Our target is the chemotaxis protein CheW from Leptospirillum: MDVPDRIAMEKETAPEKTLGGLVDFGADVLQMVSFRLSGEDYAVDVMAVQEINRLSDMTRVPKAPYFVDGVINLRGKILPVINLRKLLGFPPLTAVTEDMRMIVVSAEGSLAGLTVDEVDQVLRIPKSRVEEQKDLGIGKSLGDFIQGVAHMEERLVTLLDIGKLLSVRIA

We start from this helical minibinder of 66 residues: MTYLEEFKNMSFEERTEFKKKLFEGLENGDEEAKRVARKLLKEAAKDPEGEKYKIFMQTLAMYLNQ

Modelled complex:
């Protein structure tokens, strides 16, 4: 009863299935968290998501990149808050809405909050439905963060690479 | 302390390692992983902060229902 967590975390030295997509356990399916920006659908690897928080006050950082709205202190960790609308070139919102959230993401020991219009749900996306970034003809700056586009029924879901997003320009 | 409270006390890195092992166990049909997941889901249903962890809980539920 008091020590059951160790069962899930014990004695694992085996090579892991790399979670470059983080939901790929050897299957042909990605597990992604979908969200919306300006009516468009986006997703990130479920393994990159730590928690979903309501927007909170943040401390502005002089000379930060234009898409960084500030920093917050989350249980002793200082992390930047990235405004995805600004990063992706959408018009900024003039007011905070009830549906807006901050997705706390992590990769390679880095943390950030991503401000989004609305968090949707976990999707299972067959890899066969993903058109990879190299085939998309995306503009230069946006192409760095785009893993691909998933063709889901009659909608497109743009898949973001959290590792690349967190490794560039936030320092 | 509940399983969910123990999870909340983990660092972000510890949470990532815990989730990775739990999902691998669930993918492989591990009965201990299933027991842990069911207990976490029951505890989360009563947690006033449940919205923060809804993605994690949805993922557990998807594994348990497949």
């Amino acid at each position: 009863m008091d020590v059951p967590d160790r069962i899930a975390m014990e004695k694992e030295t085996a090579p892991e299935k790399t979670l470059g997509g983080l939901v790929d356990f050897g299957a042909d399916v990605l597990q992604m968290v979908s969200f919306r920006l300006s009516g468009e659908d986006y997703a990130v690897d479920v393994m990159a998501v730590q928690e979903i928080n309501r927007l909170s006050d943040m401390t502005r950082v002089p000379k930060a990149p234009y898409f960084v709205d500030g920093v917050i202190n989350l249980r002793g960790k200082i992390l930047p808050v990235i405004n995805l609308r600004k990063l992706l070139g959408f018009p900024p919102l003039t007011a905070v809405t009830e549906d807006m959230r901050m997705i706390v993401v992590s990769a390679e020991g880095s943390l950030a909050g991503l401000t989004v219009d609305e968090v949707d749900q976990v999707l299972r996306i067959p890899k066969s439905r993903v058109e990879e970034q190299k085939d998309l003809g995306i503009g230069k700056s946006l192409g760095d963060f785009i893993q691909g586009v998933a063709h889901m029924e009659e909608r497109l879901v743009t898949l973001l690479d959290i590792g690349k997003l967190l490794s560039v320009r936030i320092a | 302390m509940t399983y969910l409270e123990e999870f909340k006390n983990m660092s972000f890195e510890e949470r990532t390692e815990f989730k990775k092992k739990l999902f691998e166990g669930l993918e492989n049909g591990d009965e201990e992983a299933k027991r842990v997941a069911r207990k976490l889901l029951k505890e989360a249903a009563k947690d006033p902060e449940g919205e923060k962890y809804k993605i994690f809980m949805q993922t557990l539920a998807m594994y348990l229902n497949q």

Every structure and binding effect we discuss is computed, and none has been measured.

The binder sits mainly on its second and fourth helices. From helix 2, Phe12 nestles among the target's Gln50, Leu74, Arg75, Lys77 and Leu111, while Arg15, Thr16 and Lys19 make polar contacts. From helix 4, Ile55 and Met62 lie against the target's strands around Val122. Both chains have a Glu51, so keep them apart: the binder's pairs with the target's Arg54 and Arg101, and the target's pairs with the binder's Arg15.

## Design 1: positions 3, 19 and 52

We first swap tyrosine 3 to methionine, lysine 19 to phenylalanine and lysine 52 to methionine. Under these swaps, predicted affinity drops sharply.

Tyr3 has no steady contact to lose, but Lys19 hydrogen-bonds to the backbone of the target's Val49, and Lys52 pairs backbone to backbone with the target's Ile52. A phenyl ring cannot donate a hydrogen bond, which may matter, though the variant has no reliable pose to inspect. The starting design remains our incumbent, the best so far.

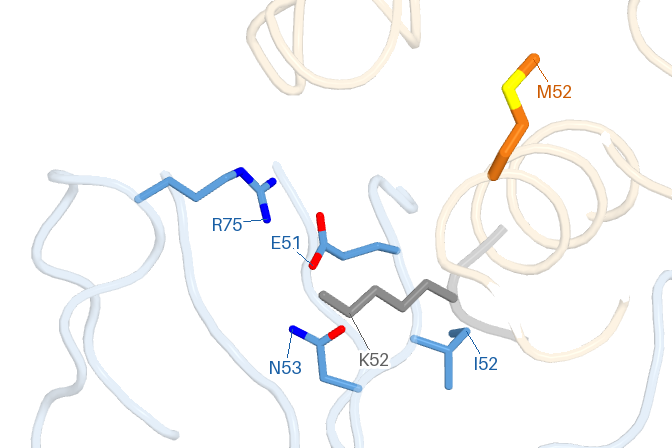
Lysine 52 to methionine, overlaid on the earlier pose, with the old side chain gray, the new one orange and target residues, including Ile52 and Arg75, blue. Each close-up shows one of several predicted models, with close polar atoms joined by dashes; the discussion ignores those that don't recur across predictions.

## Design 2: position 12

Applied to the incumbent, phenylalanine 12 to tyrosine strongly favors predicted binding.

The ring still rests against the target's Gln50, Arg75 and Leu111, and now also touches and hydrogen-bonds to the target's Glu51. Tyrosine plausibly suits this mixed patch by offering both a flat surface and a hydroxyl. The pose also shifts: the backbones of binder residues 8 and 10 bond to the target's Arg75, and the binder's Lys52 no longer sits near that like charge. This design becomes the incumbent.

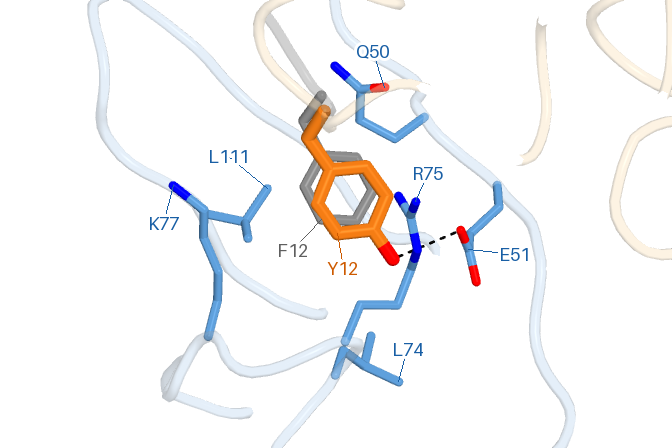
Phenylalanine 12 to tyrosine, among the target's Gln50, Glu51, Arg75 and Leu111.

## Design 3: positions 8, 19 and 66

Next come lysine 8 to aspartate, lysine 19 to asparagine and glutamine 66 to tyrosine. For binding, the set is predicted to be very harmful.

No convincing pose emerges. Gln66 only grazes the target's Arg124, and Lys8 bonds through its backbone. Asparagine may be too short to reach the target's Val49 as Lys19 does, but we cannot separate the swaps.

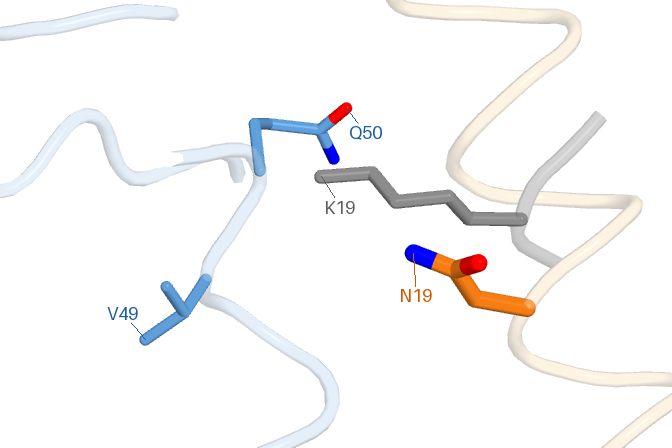
Lysine 19 to asparagine, beside the target's Val49 and Gln50.

## Design 4: position 62

Under methionine 62 to tyrosine, computed affinity falls steeply.

Methionine lies against the target's Val122 and Arg124. Tyrosine keeps Arg124 and even hydrogen-bonds to it, but lets go of Val122. The binder shifts, and its residues 8 and 10 lose their bonds to the target's Arg75. A flexible, nonpolar chain seems to fit here better than a rigid ring.

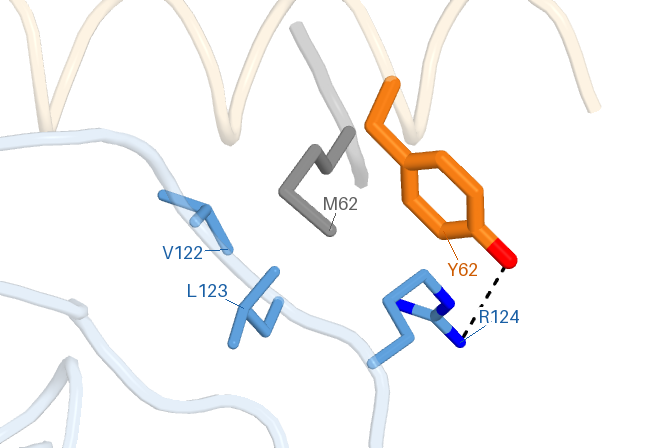
Methionine 62 to tyrosine, by the target's Val122, Leu123 and Arg124.

## Design 5: positions 9, 12 and 52

Applied together, asparagine 9 to arginine, tyrosine 12 to methionine and lysine 52 to methionine strongly disfavor modelled binding.

The binder's placement becomes uncertain. Met12 has neither the ring nor the hydroxyl that meets the target's Glu51, and Arg9 puts positive charge where asparagine brushed the target's Arg75. Either could contribute, as could replacing Lys52, which leans on that same glutamate.

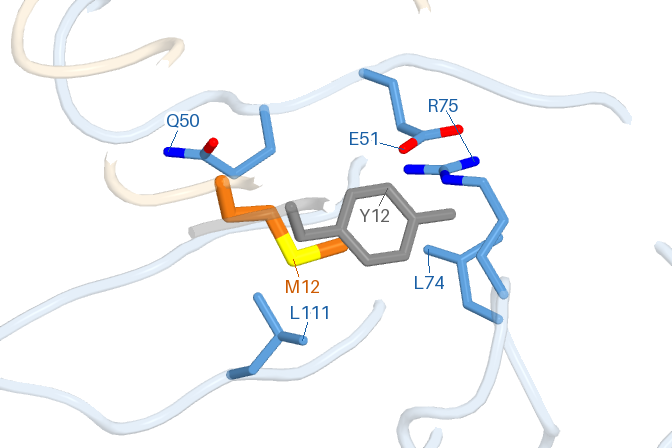
Tyrosine 12 to methionine, near the target's Glu51, Arg75 and Leu111.

## Design 6: position 58

For binding to the target, glutamine 58 to glutamate is predicted to be harmful.

Both residues touch the target's Val122 and hydrogen-bond to its backbone, so the contacts do not explain the loss. Partly burying a charge may carry a cost. We keep the incumbent.

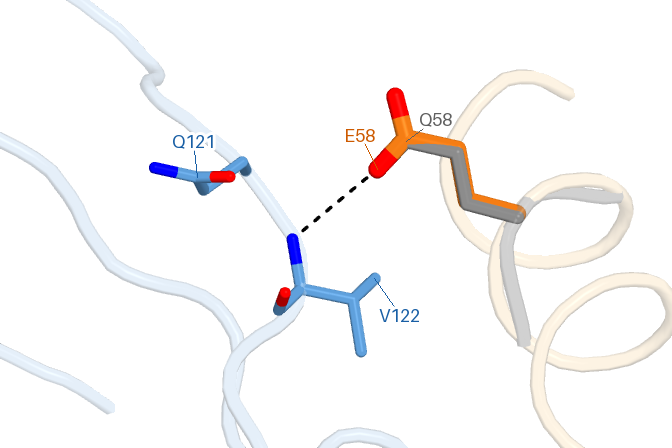
Glutamine 58 to glutamate, alongside the target's Gln121 and Val122.

## Design 7: positions 12, 20 and 62

Now take tyrosine 12 to aspartate, lysine 20 to arginine and methionine 62 to glutamine. Predicted affinity goes far down.

Without a dependable pose, we reason from the incumbent. Aspartate would bring negative charge toward the target's Glu51, and glutamine would put a polar group by its Val122. The swap at 20 is chemically milder, at a position that only skims the target's Met47.

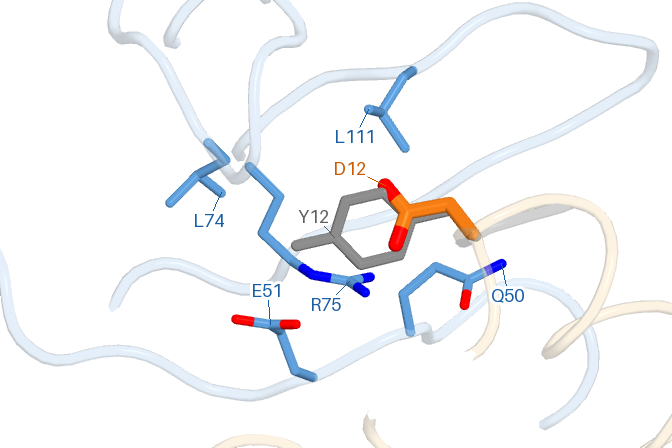
Tyrosine 12 to aspartate, overlaid on the earlier pose near the target's Glu51 and Arg75.

## Design 8: positions 12, 15 and 23

On the incumbent, tyrosine 12 to aspartate, arginine 15 to glutamine and phenylalanine 23 to tyrosine are expected to disfavor binding heavily.

The swaps remove both the hydroxyl and the positive charge that engage the target's Glu51 from helix 2, and add polarity against its Met47. No clear pose remains, and we cannot apportion the blame.

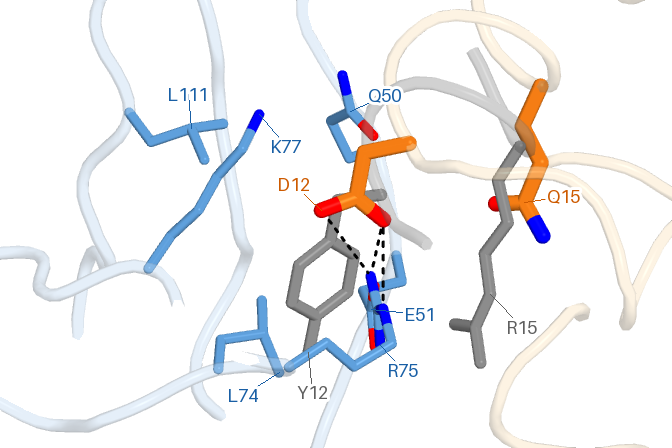
Tyrosine 12 to aspartate and arginine 15 to glutamine, with the target's Glu51, Arg75 and Lys77.

## Design 9: positions 10, 19 and 52

Here we have methionine 10 to valine, lysine 19 to glutamate and lysine 52 to arginine. For predicted binding, they are very damaging.

All three original residues make hydrogen bonds involving backbone, with the target's Arg75, Val49 and Ile52 respectively. The variant cannot be placed reliably. One suspect is Glu19, which reverses a charge and cannot donate a bond as lysine does.

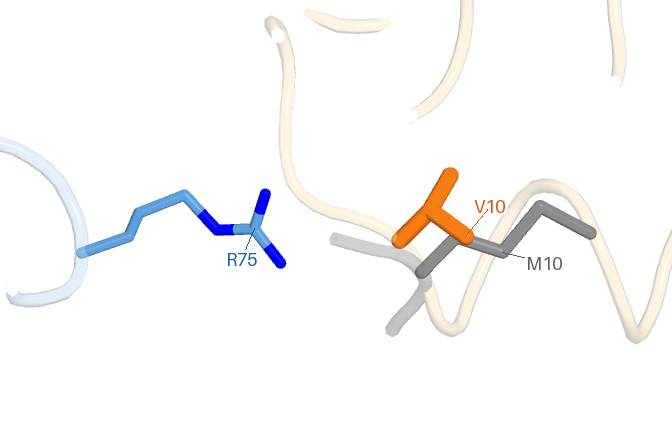
Methionine 10 to valine, overlaid on the earlier pose beside the target's Arg75.

## Design 10: position 8

Under lysine 8 to phenylalanine, modelled affinity plunges.

Lys8 reaches the target's Arg75 through its backbone, which phenylalanine could in principle do too. Yet no trustworthy pose results, and the contacts do not tell us why.

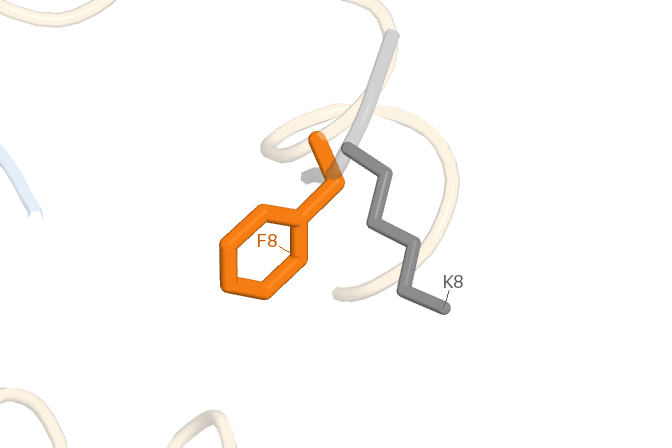
Lysine 8 to phenylalanine, with no target residue close enough to draw.

## Design 11: positions 20, 23 and 66

Applied as a set, lysine 20 to histidine, phenylalanine 23 to histidine and glutamine 66 to glutamate strongly disfavor computed binding.

Positions 20 and 66 make only glancing contact, whereas Phe23 rests on the target's Met47. The smaller, more polar histidine may be a poorer partner for methionine, although the pose is too uncertain to check.

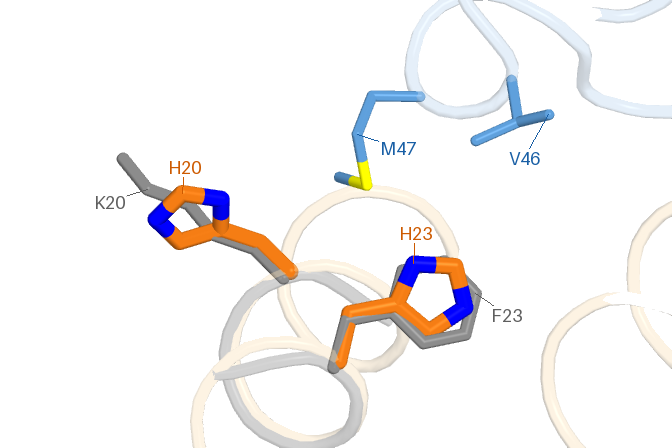
Phenylalanine 23 and lysine 20 each to histidine, overlaid on the earlier pose by the target's Val46 and Met47.

## Design 12: positions 8, 11 and 23

Consider lysine 8 to glutamine, serine 11 to aspartate and phenylalanine 23 to tyrosine. For binding, the predicted harm is large.

You might expect Asp11 to attract the target's nearby Arg75, but no settled pose appears. A hydroxyl beside the target's Met47 could be unwelcome, or losing Lys8 could matter again.

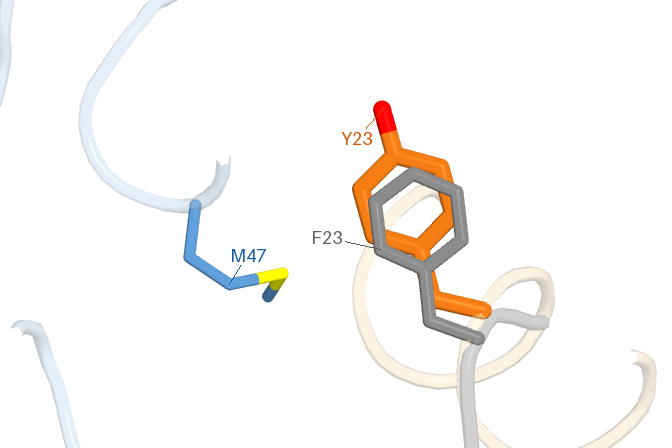
Phenylalanine 23 to tyrosine, next to the target's Met47.

## Design 13: positions 13, 15 and 63

With glutamate 13 to arginine, arginine 15 to methionine and tyrosine 63 to valine, expected affinity drops a long way.

The incumbent's Glu13 and Arg15 form salt bridges with the target's Lys77 and Glu51. Neither replacement can do that, and valine offers the target's Gln31 less surface than tyrosine. These losses may together explain why the pose is unresolved.

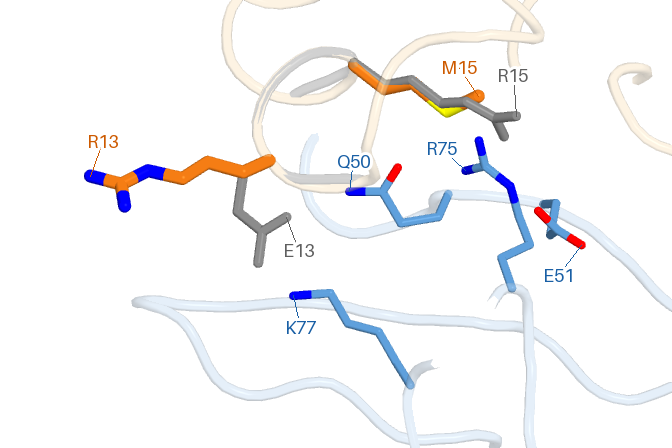
Arginine 15 to methionine and glutamate 13 to arginine, overlaid on the earlier pose near the target's Glu51 and Lys77.

## Design 14: position 12

Applied alone, tyrosine 12 to glutamate strongly disfavors predicted binding.

This time position 12 is isolated, and changing it is enough to leave no credible pose. The likely reasons are the lost ring and a negative charge facing the target's Glu51, where tyrosine donated a hydrogen bond.

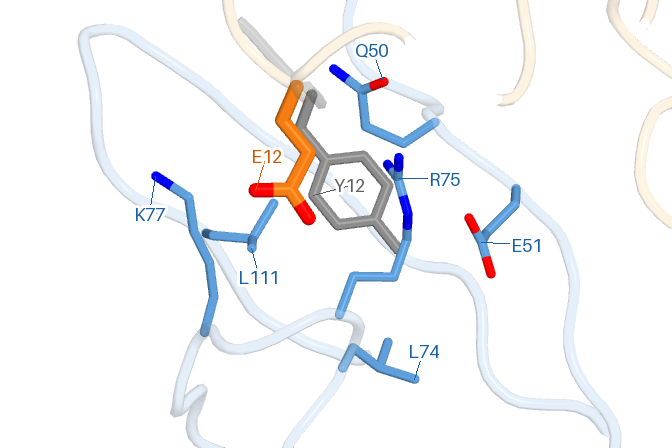
Tyrosine 12 to glutamate, overlaid on the earlier pose among the target's Glu51, Arg75 and Leu111.

## Design 15: positions 8, 27 and 51

We turn to lysine 8 to leucine, glutamate 27 to phenylalanine and glutamate 51 to arginine. For modelled binding, they are severely harmful.

Glu27 hardly meets the target, but the binder's Glu51 forms salt bridges with the target's Arg54 and Arg101. Arginine there would presumably repel both, though with three swaps and no firm pose we cannot confirm it.

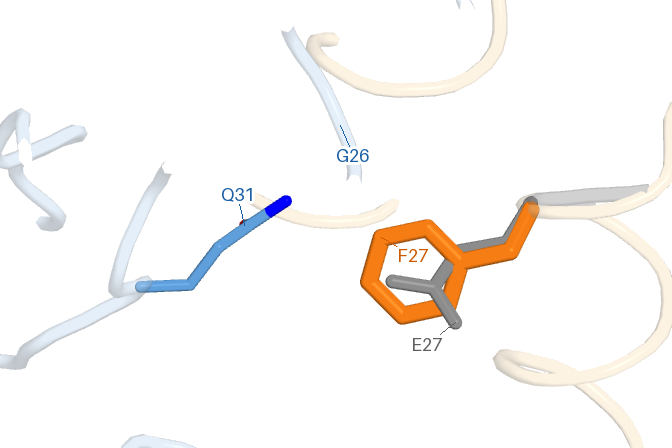
Glutamate 27 to phenylalanine, near the target's Gly26 and Gln31.

## Design 16: positions 12, 15 and 62

Under tyrosine 12 to valine, arginine 15 to tyrosine and methionine 62 to glutamate, predicted affinity falls sharply.

Helix 2 gives up the groups that bond to the target's Glu51, and helix 4 acquires a charge by the target's nonpolar Val122. Disturbing both helices may be why the binder finds no definite position.

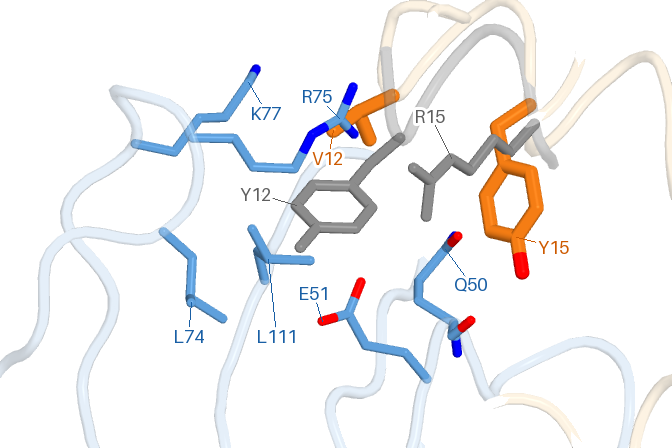
Tyrosine 12 to valine and arginine 15 to tyrosine, with the target's Gln50, Glu51 and Arg75.

## Design 17: positions 15, 54 and 58

Applied to the incumbent, arginine 15 to glutamine, lysine 54 to serine and glutamine 58 to glutamate favor predicted binding.

Arg15 paired with the target's Glu51 but sat close to its Arg75. Gln15 gives up the salt bridge and hydrogen-bonds to that arginine instead, plausibly relieving repulsion. Ser54, like the lysine, makes little contact, and Glu58 keeps the target's Val122 while adding Gln121.

The pose shifts, bringing the binder's Tyr12 against the target's Lys77 and its Val36 against the target's Ile7, while its Lys8 loses the backbone bond. Glu58 alone was unfavorable, so the gain probably comes from the other swaps or the combination. All three carry forward.

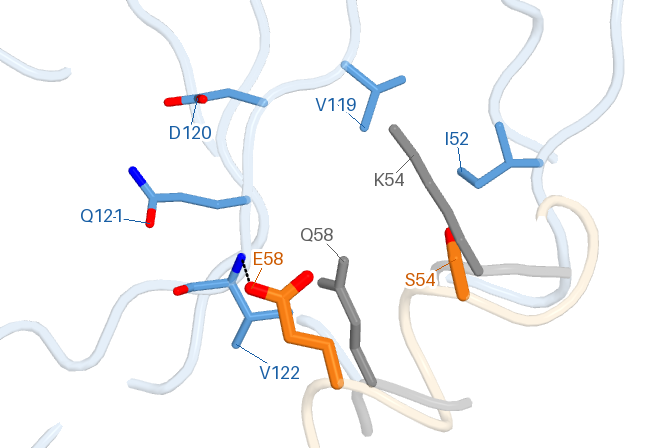
Glutamine 58 to glutamate and lysine 54 to serine, by the target's Ile52, Gln121 and Val122.

## What CheW asks of a binder

The best design overall is design 17, which carries Tyr12, Gln15, Ser54 and Glu58 and is predicted to bind far better than the start: MTYLEEFKNMSYEEQTEFKKKLFEGLENGDEEAKRVARKLLKEAAKDPEGEKYSIFMETLAMYLNQ

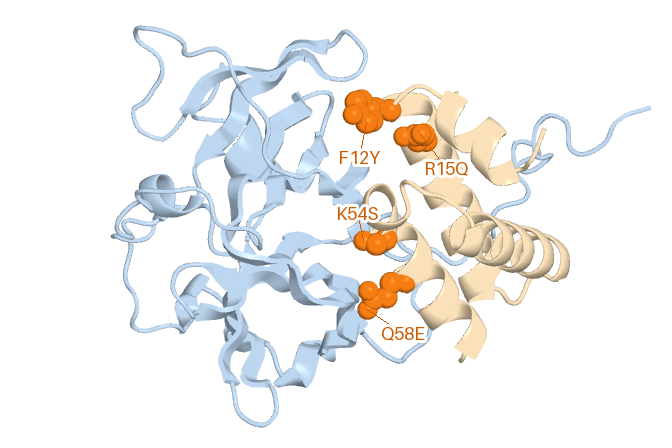
The whole final complex, with the target pale blue, the binder pale orange and side chains that differ from the start as orange spheres.

On helix 2, the predictions most clearly favor tyrosine at 12, with a ring for packing and a hydroxyl for the target's Glu51. The favored design also has a neutral hydrogen-bonding residue at 15 for the target's Arg75, an acid at 13 for its Lys77, a donor at 19 for its Val49 backbone and a nonpolar ring at 23 for its Met47. Those four were changed only in combinations, so the evidence is weaker.

On helix 4, the predictions favor flexible methionine over tyrosine at 62. The best design keeps an acid at 51, facing the target's arginines, and Lys52 paired with the target's backbone. Its Ile55, never swapped, covers a nonpolar patch, and its Tyr63 bonds to the target's Gln31.

The predictions argue against an acid at 12, phenylalanine at 8 and glutamate at 58 by itself, and more tentatively against reversing charges in salt bridges. They favor adding a hydrogen bond where the core packing survives the swap.